An exposed β-strand poses a mixed chemical problem: its backbone needs hydrogen-bond partners, while its side chains present both nonpolar surface and charge. The site studied here, on an acyl-CoA thioesterase from the Terrabacteria group, combined such a strand with neighbouring helical and loop surfaces. All structures were computed, and every change in binding reflects a model's assessment of the predicted interface, not a measurement.

Target sequence: MKSVMTIEPRYQETDQMGVIHHSVYPIWYEMGRVKFCDDIGIPFSKIEDQNIRLAMVEMKSTFRKPSKFGETLTQRTLLIALSGVQMNFRYELFNKDNELIHIGETRLVWLNEQFKPTNIEKSNPEIFKIFNKNVE

Starting 70-residue minibinder: SKKIVEAKLRVKIKTKNGEVTIDATAKLNLDTGEMEISMKMKNVAPLPYIQDVTEDVYEEIEKEIKKALQ

The predicted pose of the binder on its target:
């Protein structure tokens, strides 16, 4: 499963060098995760209704080429690994020339209502099964 | 010779749900201009607002990269 969305960088996201500030890209990752969840039929609001949360434990960003206001970019979001306790996402950002300009990866862990790591394969098997069907 | 500039740092950020300790590494390739930034959170806490945490860490990383270039 590959979730695809269009990214249109905003003028406000431009740094003094005329390119999109590096701190903006993780915001796009979050937008990609939200869309991924929508695409597989588990809107993020349904996840929160189950009293489980996600916490990020690792993030890796590779900046190959800059992006600018006025461009239209394509982001692909992929679930590349899953266990009962964590999820790994990959984010691929392409410019109009179909060049891969940026790669992101995030490792997330599931938390229960006490903010402790939890195994959703056991506690929320229906949600786990839907994610598991969509691992790339 | 290889022209990689590297910065490593540990940052502690106070959030509404507690303090998060982050180990960050940045590598800048001076030949290609490509940058790689890696962050590992030492404490697990819910982080629904990734932008605030990432922005603080990125600012500290840029300072360390500038030092390393000097």
């Amino acid at each position: 499963m590959k979730s695809v969305m269009t990214i249109e960088p905003r003028y406000q996201e431009t740094d003094q060098m005329g390119v999109i500030h590096h701190s903006v890209y993780p915001i796009w990752y979050e937008m990609g995760r939200v869309k991924f969840c929508d695409d597989i039929g588990i809107p993020f609001s349904k996840i929160e209704d189950q009293n489980i949360r996600l916490a990020m434990v690792e993030m890796k960003s590779t900046f190959r080429k800059p992006s600018k206001f006025g461009e239209t970019l394509t982001q692909r979001t992929l679930l590349i690994a899953l266990s009962g306790v964590q999820m790994n996402f990959r984010y691929e950002l392409f410019n109009k020339d179909n060049e891969l300009i940026h790669i992101g990866e995030t490792r997330l862990v599931w938390l229960n209502e006490q903010f402790k790591p939890t195994n959703i394969e056991k506690s929320n098997p229906e949600i786990f099964k839907i994610f598991n069907k969509n691992v790339e | 010779s290889k022209k990689i500039v590297e910065a490593k740092l540990r940052v502690k950020i106070k959030t509404k749900n507690g303090e998060v300790t982050i180990d960050a590494t940045a590598k800048l390739n001076l030949d290609t201009g490509e940058m790689e930034i890696s962050m590992k959170m030492k404490n697990v806490a819910p982080l629904p607002y990734i932008q605030d945490v990432t922005e603080d860490v990125y600012e500290e990383i840029e300072k360390e990269i500038k030092k390393a270039l000097q």

The binder's third strand paired with the target's, joining M35, I37, M39 and M41 to target F63, S61, M59 and V57, respectively. Its helix lay against target H22, S23, P26 and I27. Each variant was built on and compared with the template, the best design up to that point. All swaps were in the binder.

E55Q was predicted to improve binding. This helix position packed against target S23 both before and after the swap, and binder T54 lost its contact with target P26. A neutral amide may suit the spot better than a carboxylate, although the contacts did not explain the gain. The variant became the template.

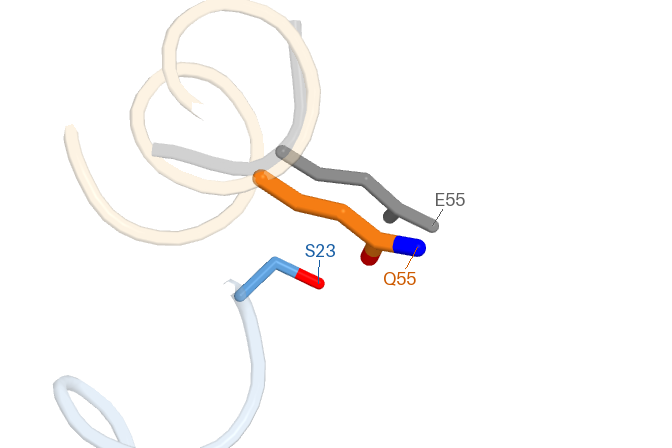
E55Q beside target S23, with the old side chain in gray, the new one in orange and target residues in blue. Each close-up shows one of several predicted models, with close polar atoms joined by dashes; the text goes by what most predictions agree on, which may be fewer bonds.

P46I+Q51R scored level with the template. Loop residue P46 had rested on target L111 and F115, whereas isoleucine made no steady contact, and binder L47 lost its hold on target L54 and M56. In the helix, Q51 had only grazed target I27 and E30, while arginine packed against I27 and formed a salt bridge with E30. These changes may have offset each other, and neither swap was kept.

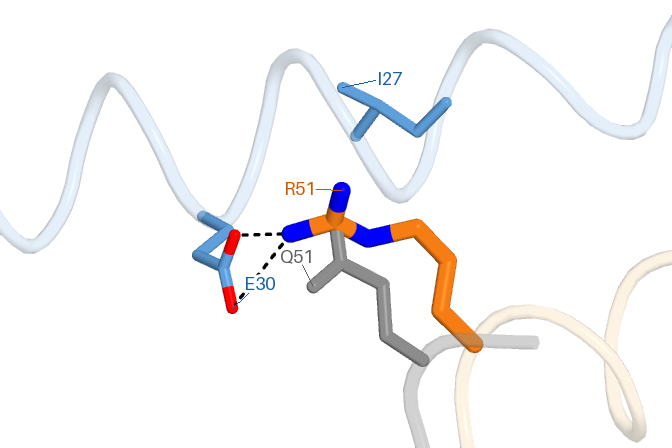
Q51R with target I27 and E30.

I37Q gave a large predicted loss. Glutamine preserved this strand position's backbone hydrogen bond to target S61 and still touched F63, though binder E36 lost its salt bridge to target K60. A polar amide was probably a poor substitute for a branched hydrocarbon against the aromatic ring.

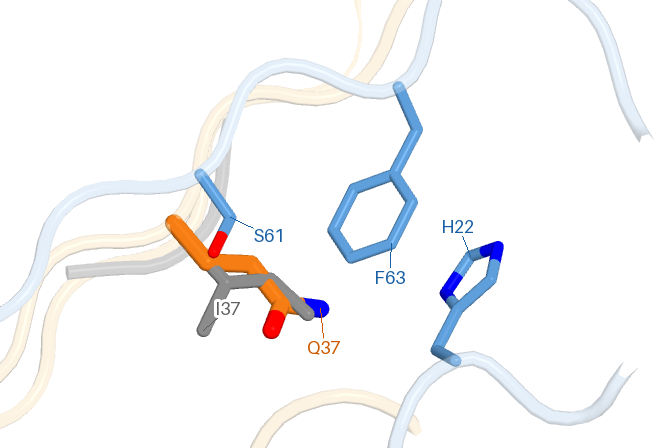
I37Q with target H22, S61 and F63.

K40H left predicted binding essentially unchanged and was not retained. Lysine had lain against target E58 from the pairing strand, while histidine only brushed V57. The contact with E58 therefore appeared dispensable.

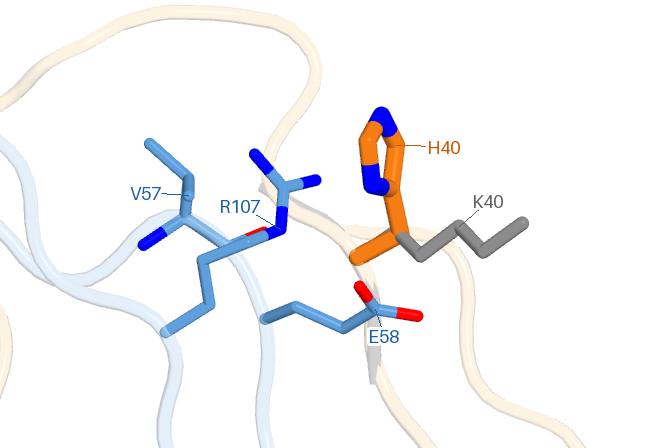
K40H with target V57, E58 and R107.

M35R was predicted to impair binding. Arginine maintained methionine's backbone bond and packing with target F63 and also reached H22. The added contact evidently did not compensate, perhaps because it brought a charge to a place suited to nonpolar packing.

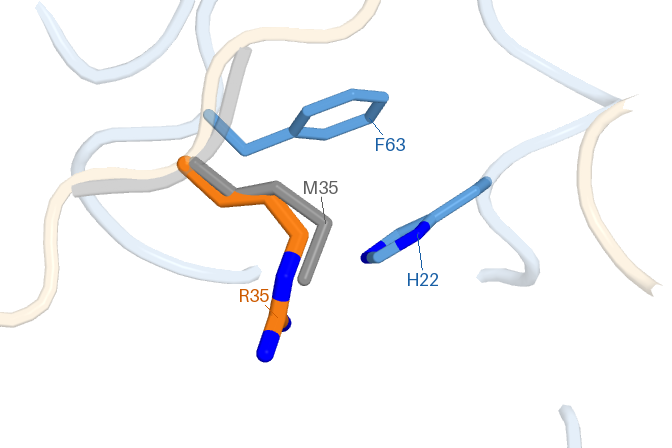
M35R with target H22 and F63.

E34R made no appreciable difference to the prediction. On the binder's strand, glutamate had touched target T62 and formed a salt bridge with R64, whereas arginine lay against R64 with like charges close together. The bridge from binder E36 to target K60 also disappeared. Neither ion pair seemed to contribute much, and the template stayed as it was.

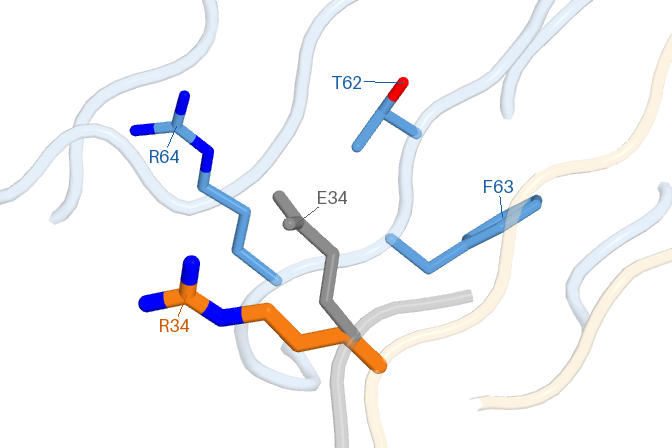
E34R with target T62, F63 and R64.

M35A scored below the template. Alanine still bonded to the backbone of target F63 and touched that residue, but a methyl group offers far less surface than methionine. Together with M35R, this suggested that the position needed both bulk and nonpolar character.

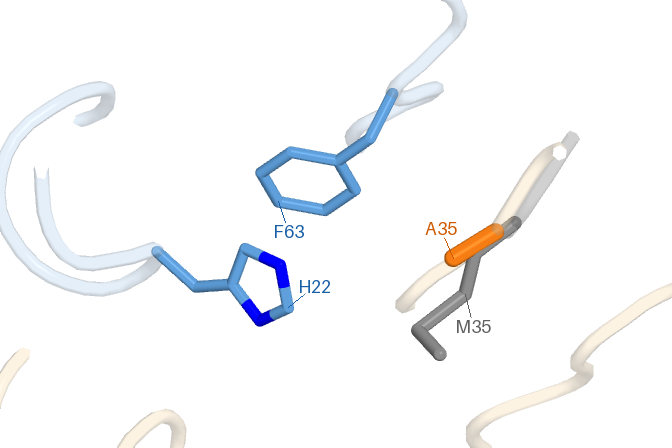
M35A with target H22 and F63.

For K40L+E62Q, the predicted loss was large. Leucine gave up lysine's contact with target E58 and only skimmed M59 and K60. In the helix, E62 had packed against target H22, but glutamine found no steady partner. Binder V44 also shifted from target L111 to V57, and binder L47 parted from target L54. The earlier tolerance of K40H cast suspicion on E62Q, but the two swaps were not separated.

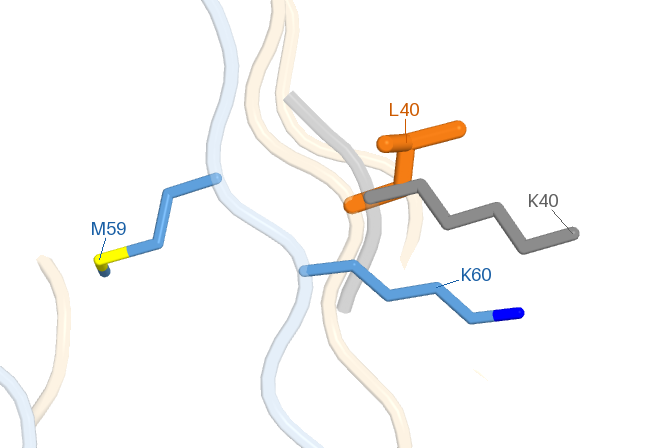
K40L with target M59 and K60, the old binder superimposed on the new pose.

I37R scored far below the template. The binder adopted a different pose, in which residue 37 still touched target F63 but bonded to the backbone of F63 instead of S61. As with glutamine, a polar group seemed ill suited to the space isoleucine had filled, and here the strand pairing itself changed.

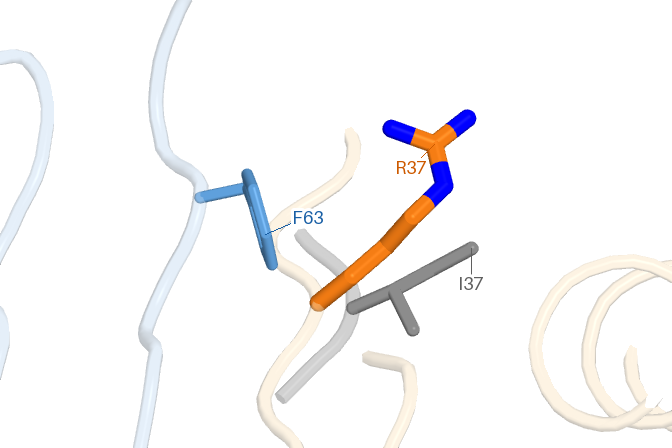
I37R with target F63, the old binder superimposed on the new pose.

Predicted binding held steady with M39V+Q51T. Valine kept the strand's backbone bond to target M59 but lacked methionine's packing against it. Threonine replaced a glancing helix contact with a hydrogen bond to target E30, and binder Q55 gained a bond to the backbone of target S23. The new bonds may have balanced the lost packing. Neither swap was carried forward.

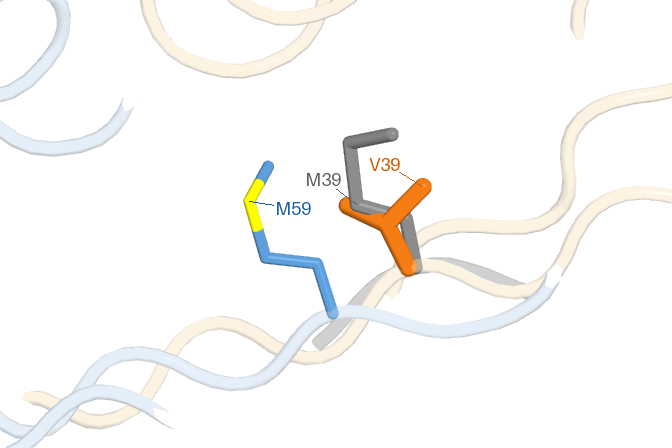
M39V with target M59.

K40H+E62Y was predicted to impair binding severely. Histidine now hydrogen-bonded to target E58 and packed against E58 and K60, but tyrosine lost the contact that E62 had made with target H22. The pose shifted, detaching binder V44 from target L111 and binder L47 from target L54. Because K40H alone had been neutral, E62Y was the likelier cause. A carboxylate beside the target's histidine may have helped to hold the helix in place.

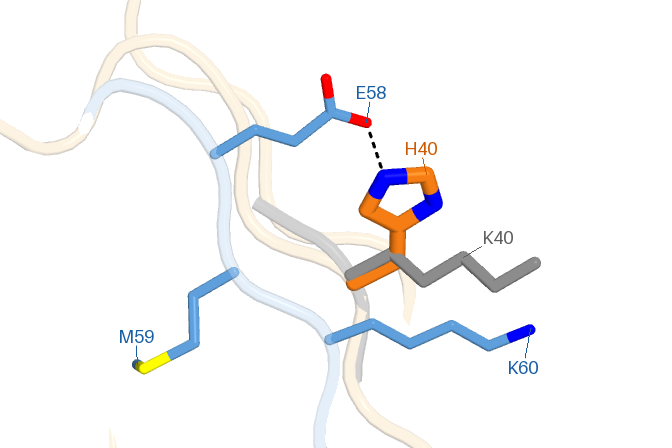
K40H with target E58, M59 and K60, the old binder superimposed on the new pose.

I37Q+M39N produced a large predicted loss. Both backbone bonds, to target S61 and M59, survived, but the amide side chains no longer packed against F63 and M59. Strand pairing without this nonpolar cover was apparently insufficient. Since I37Q alone had also caused a large loss, the effect of M39N could not be judged.

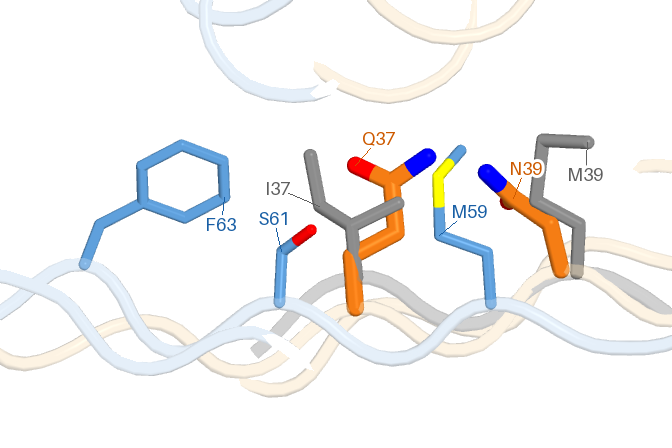
I37Q+M39N with target M59, S61 and F63.

K40R+L47R fell below the template in the prediction. Residue 40 remained against target E58. At the start of the helix, L47 had bonded to the backbone of target L54 and packed against L54, A55 and M56, whereas arginine lay against F115 instead. Binder Y49 gained contacts with target A55 and L111, and binder I50 a backbone bond to target M56, while binder V44 left target L111. Placing a charge in leucine's nonpolar seat plausibly drove this rearrangement, though L47R was not tried alone.

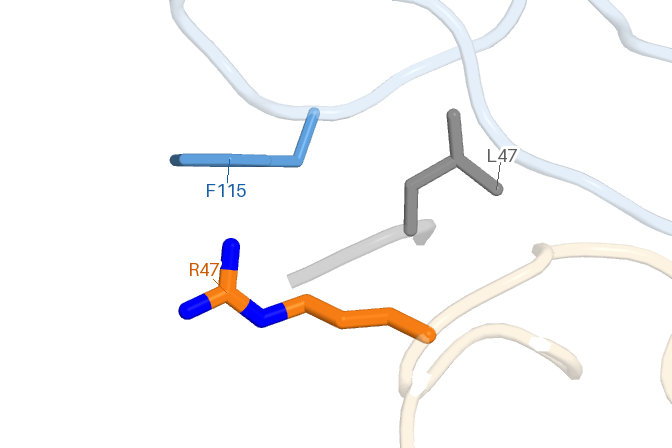
L47R with target F115, the old binder superimposed on the new pose.

N17M was neutral for predicted binding and was set aside. The loop asparagine had scarcely reached target F115, and methionine packed against it. Additional nonpolar contact at this end of the site thus brought no evident benefit.

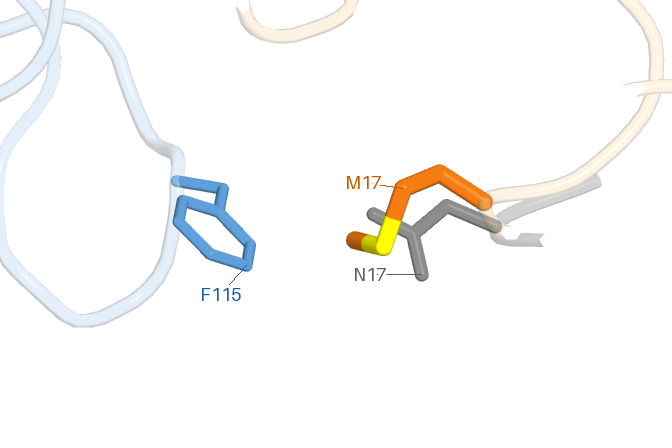
N17M with target F115.

S38F scored about the same as the template, which was retained. Serine had touched target K60 from the pairing strand, and phenylalanine extended across both K60 and E58, while binder E34 lost its contacts with target T62 and R64. Covering these charged, flexible side chains with a ring probably offered little.

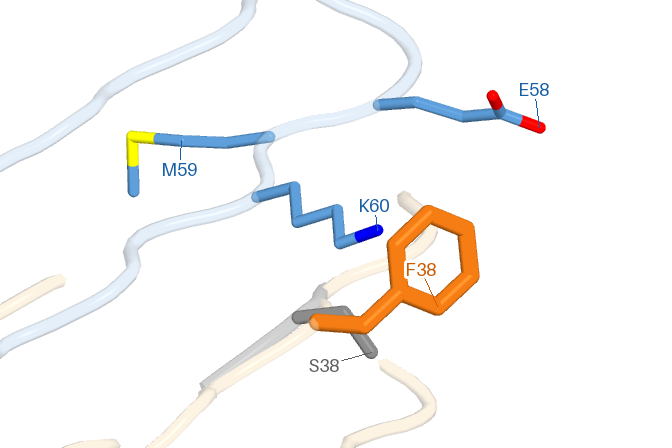
S38F with target E58, M59 and K60.

K40R yielded neither a predicted gain nor a loss and was not adopted. Arginine turned lysine's contact with target E58 into a salt bridge but also approached the positive charge of target R107, so attraction and repulsion may have cancelled. This result pointed to L47R as the main liability in K40R+L47R.

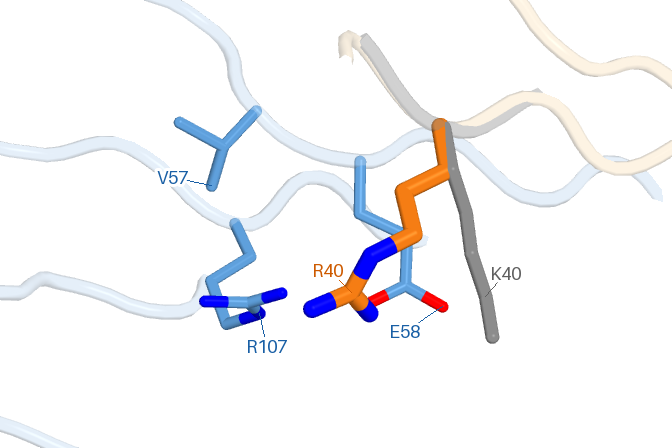
K40R with target V57, E58 and R107.

D23N+D52P gave a predicted gain. Neither binder position, 23 in the second strand or 52 in the helix, contacted the target steadily before or after. Elsewhere, binder Q51 and Q55 gained hydrogen bonds to the backbones of target P26 and S23, respectively, while binder E34 lost its salt bridge to target R64 and its contact with T62. Proline may have adjusted the helix, or removing negative charge may have helped, but neither swap could be credited individually. Both were carried forward.

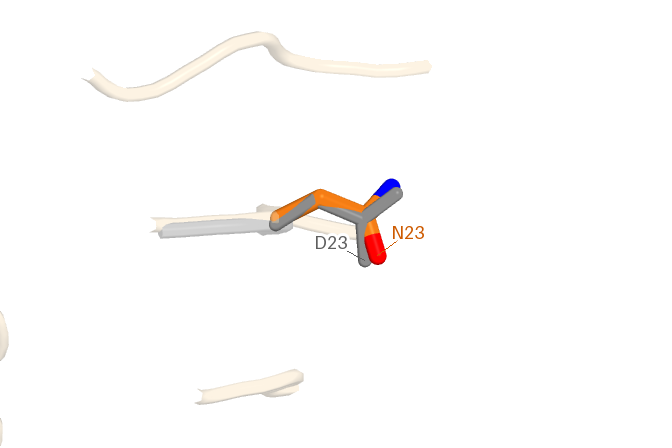
D23N, with no target residue near enough to be drawn.

The best design overall was therefore E55Q+D23N+D52P, which scored far above the starting binder and had a confidently predicted interface.

Final sequence: SKKIVEAKLRVKIKTKNGEVTINATAKLNLDTGEMEISMKMKNVAPLPYIQPVTQDVYEEIEKEIKKALQ

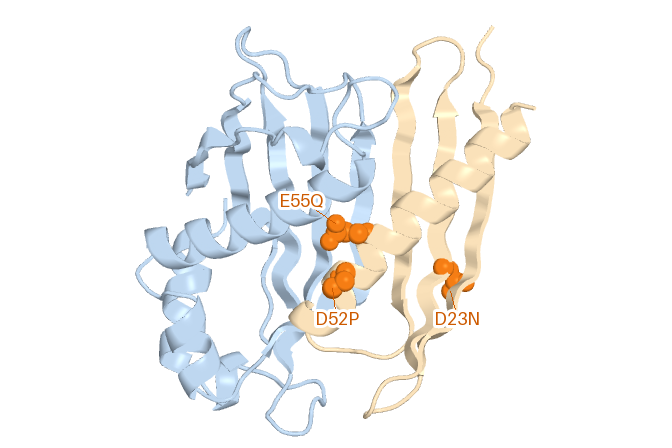
The final complex, with the target in pale blue, the binder in pale orange and side chains that differ from the start as orange spheres.

Overall, the predictions favored a binder strand paired with target V57 through F63 and backed by nonpolar side chains. The clearest preferences lay against target F63, where binder position 37 favored isoleucine over glutamine or arginine, and position 35 favored methionine over alanine or arginine. Binder M39 and M41 continued the packing over target M59, V57 and M56, although valine at 39 was tolerated alongside Q51T and position 41 was never varied. Paired swaps supported, less directly, keeping leucine at binder position 47 against target L54, A55 and M56, and glutamate at 62 beside target H22.

In the binder helix, the predictions favored neutral glutamine at 55 beside target S23, along with the indirect pairing of P52 with N23 in the second strand. Binder positions 17, 34, 38 and 40 accepted the single swaps tried, but extra packing or an added salt bridge there earned no predicted gain. The changes to avoid were polar or charged side chains against target F63, a shortened side chain at binder position 35 and, probably, replacement of binder L47 or E62.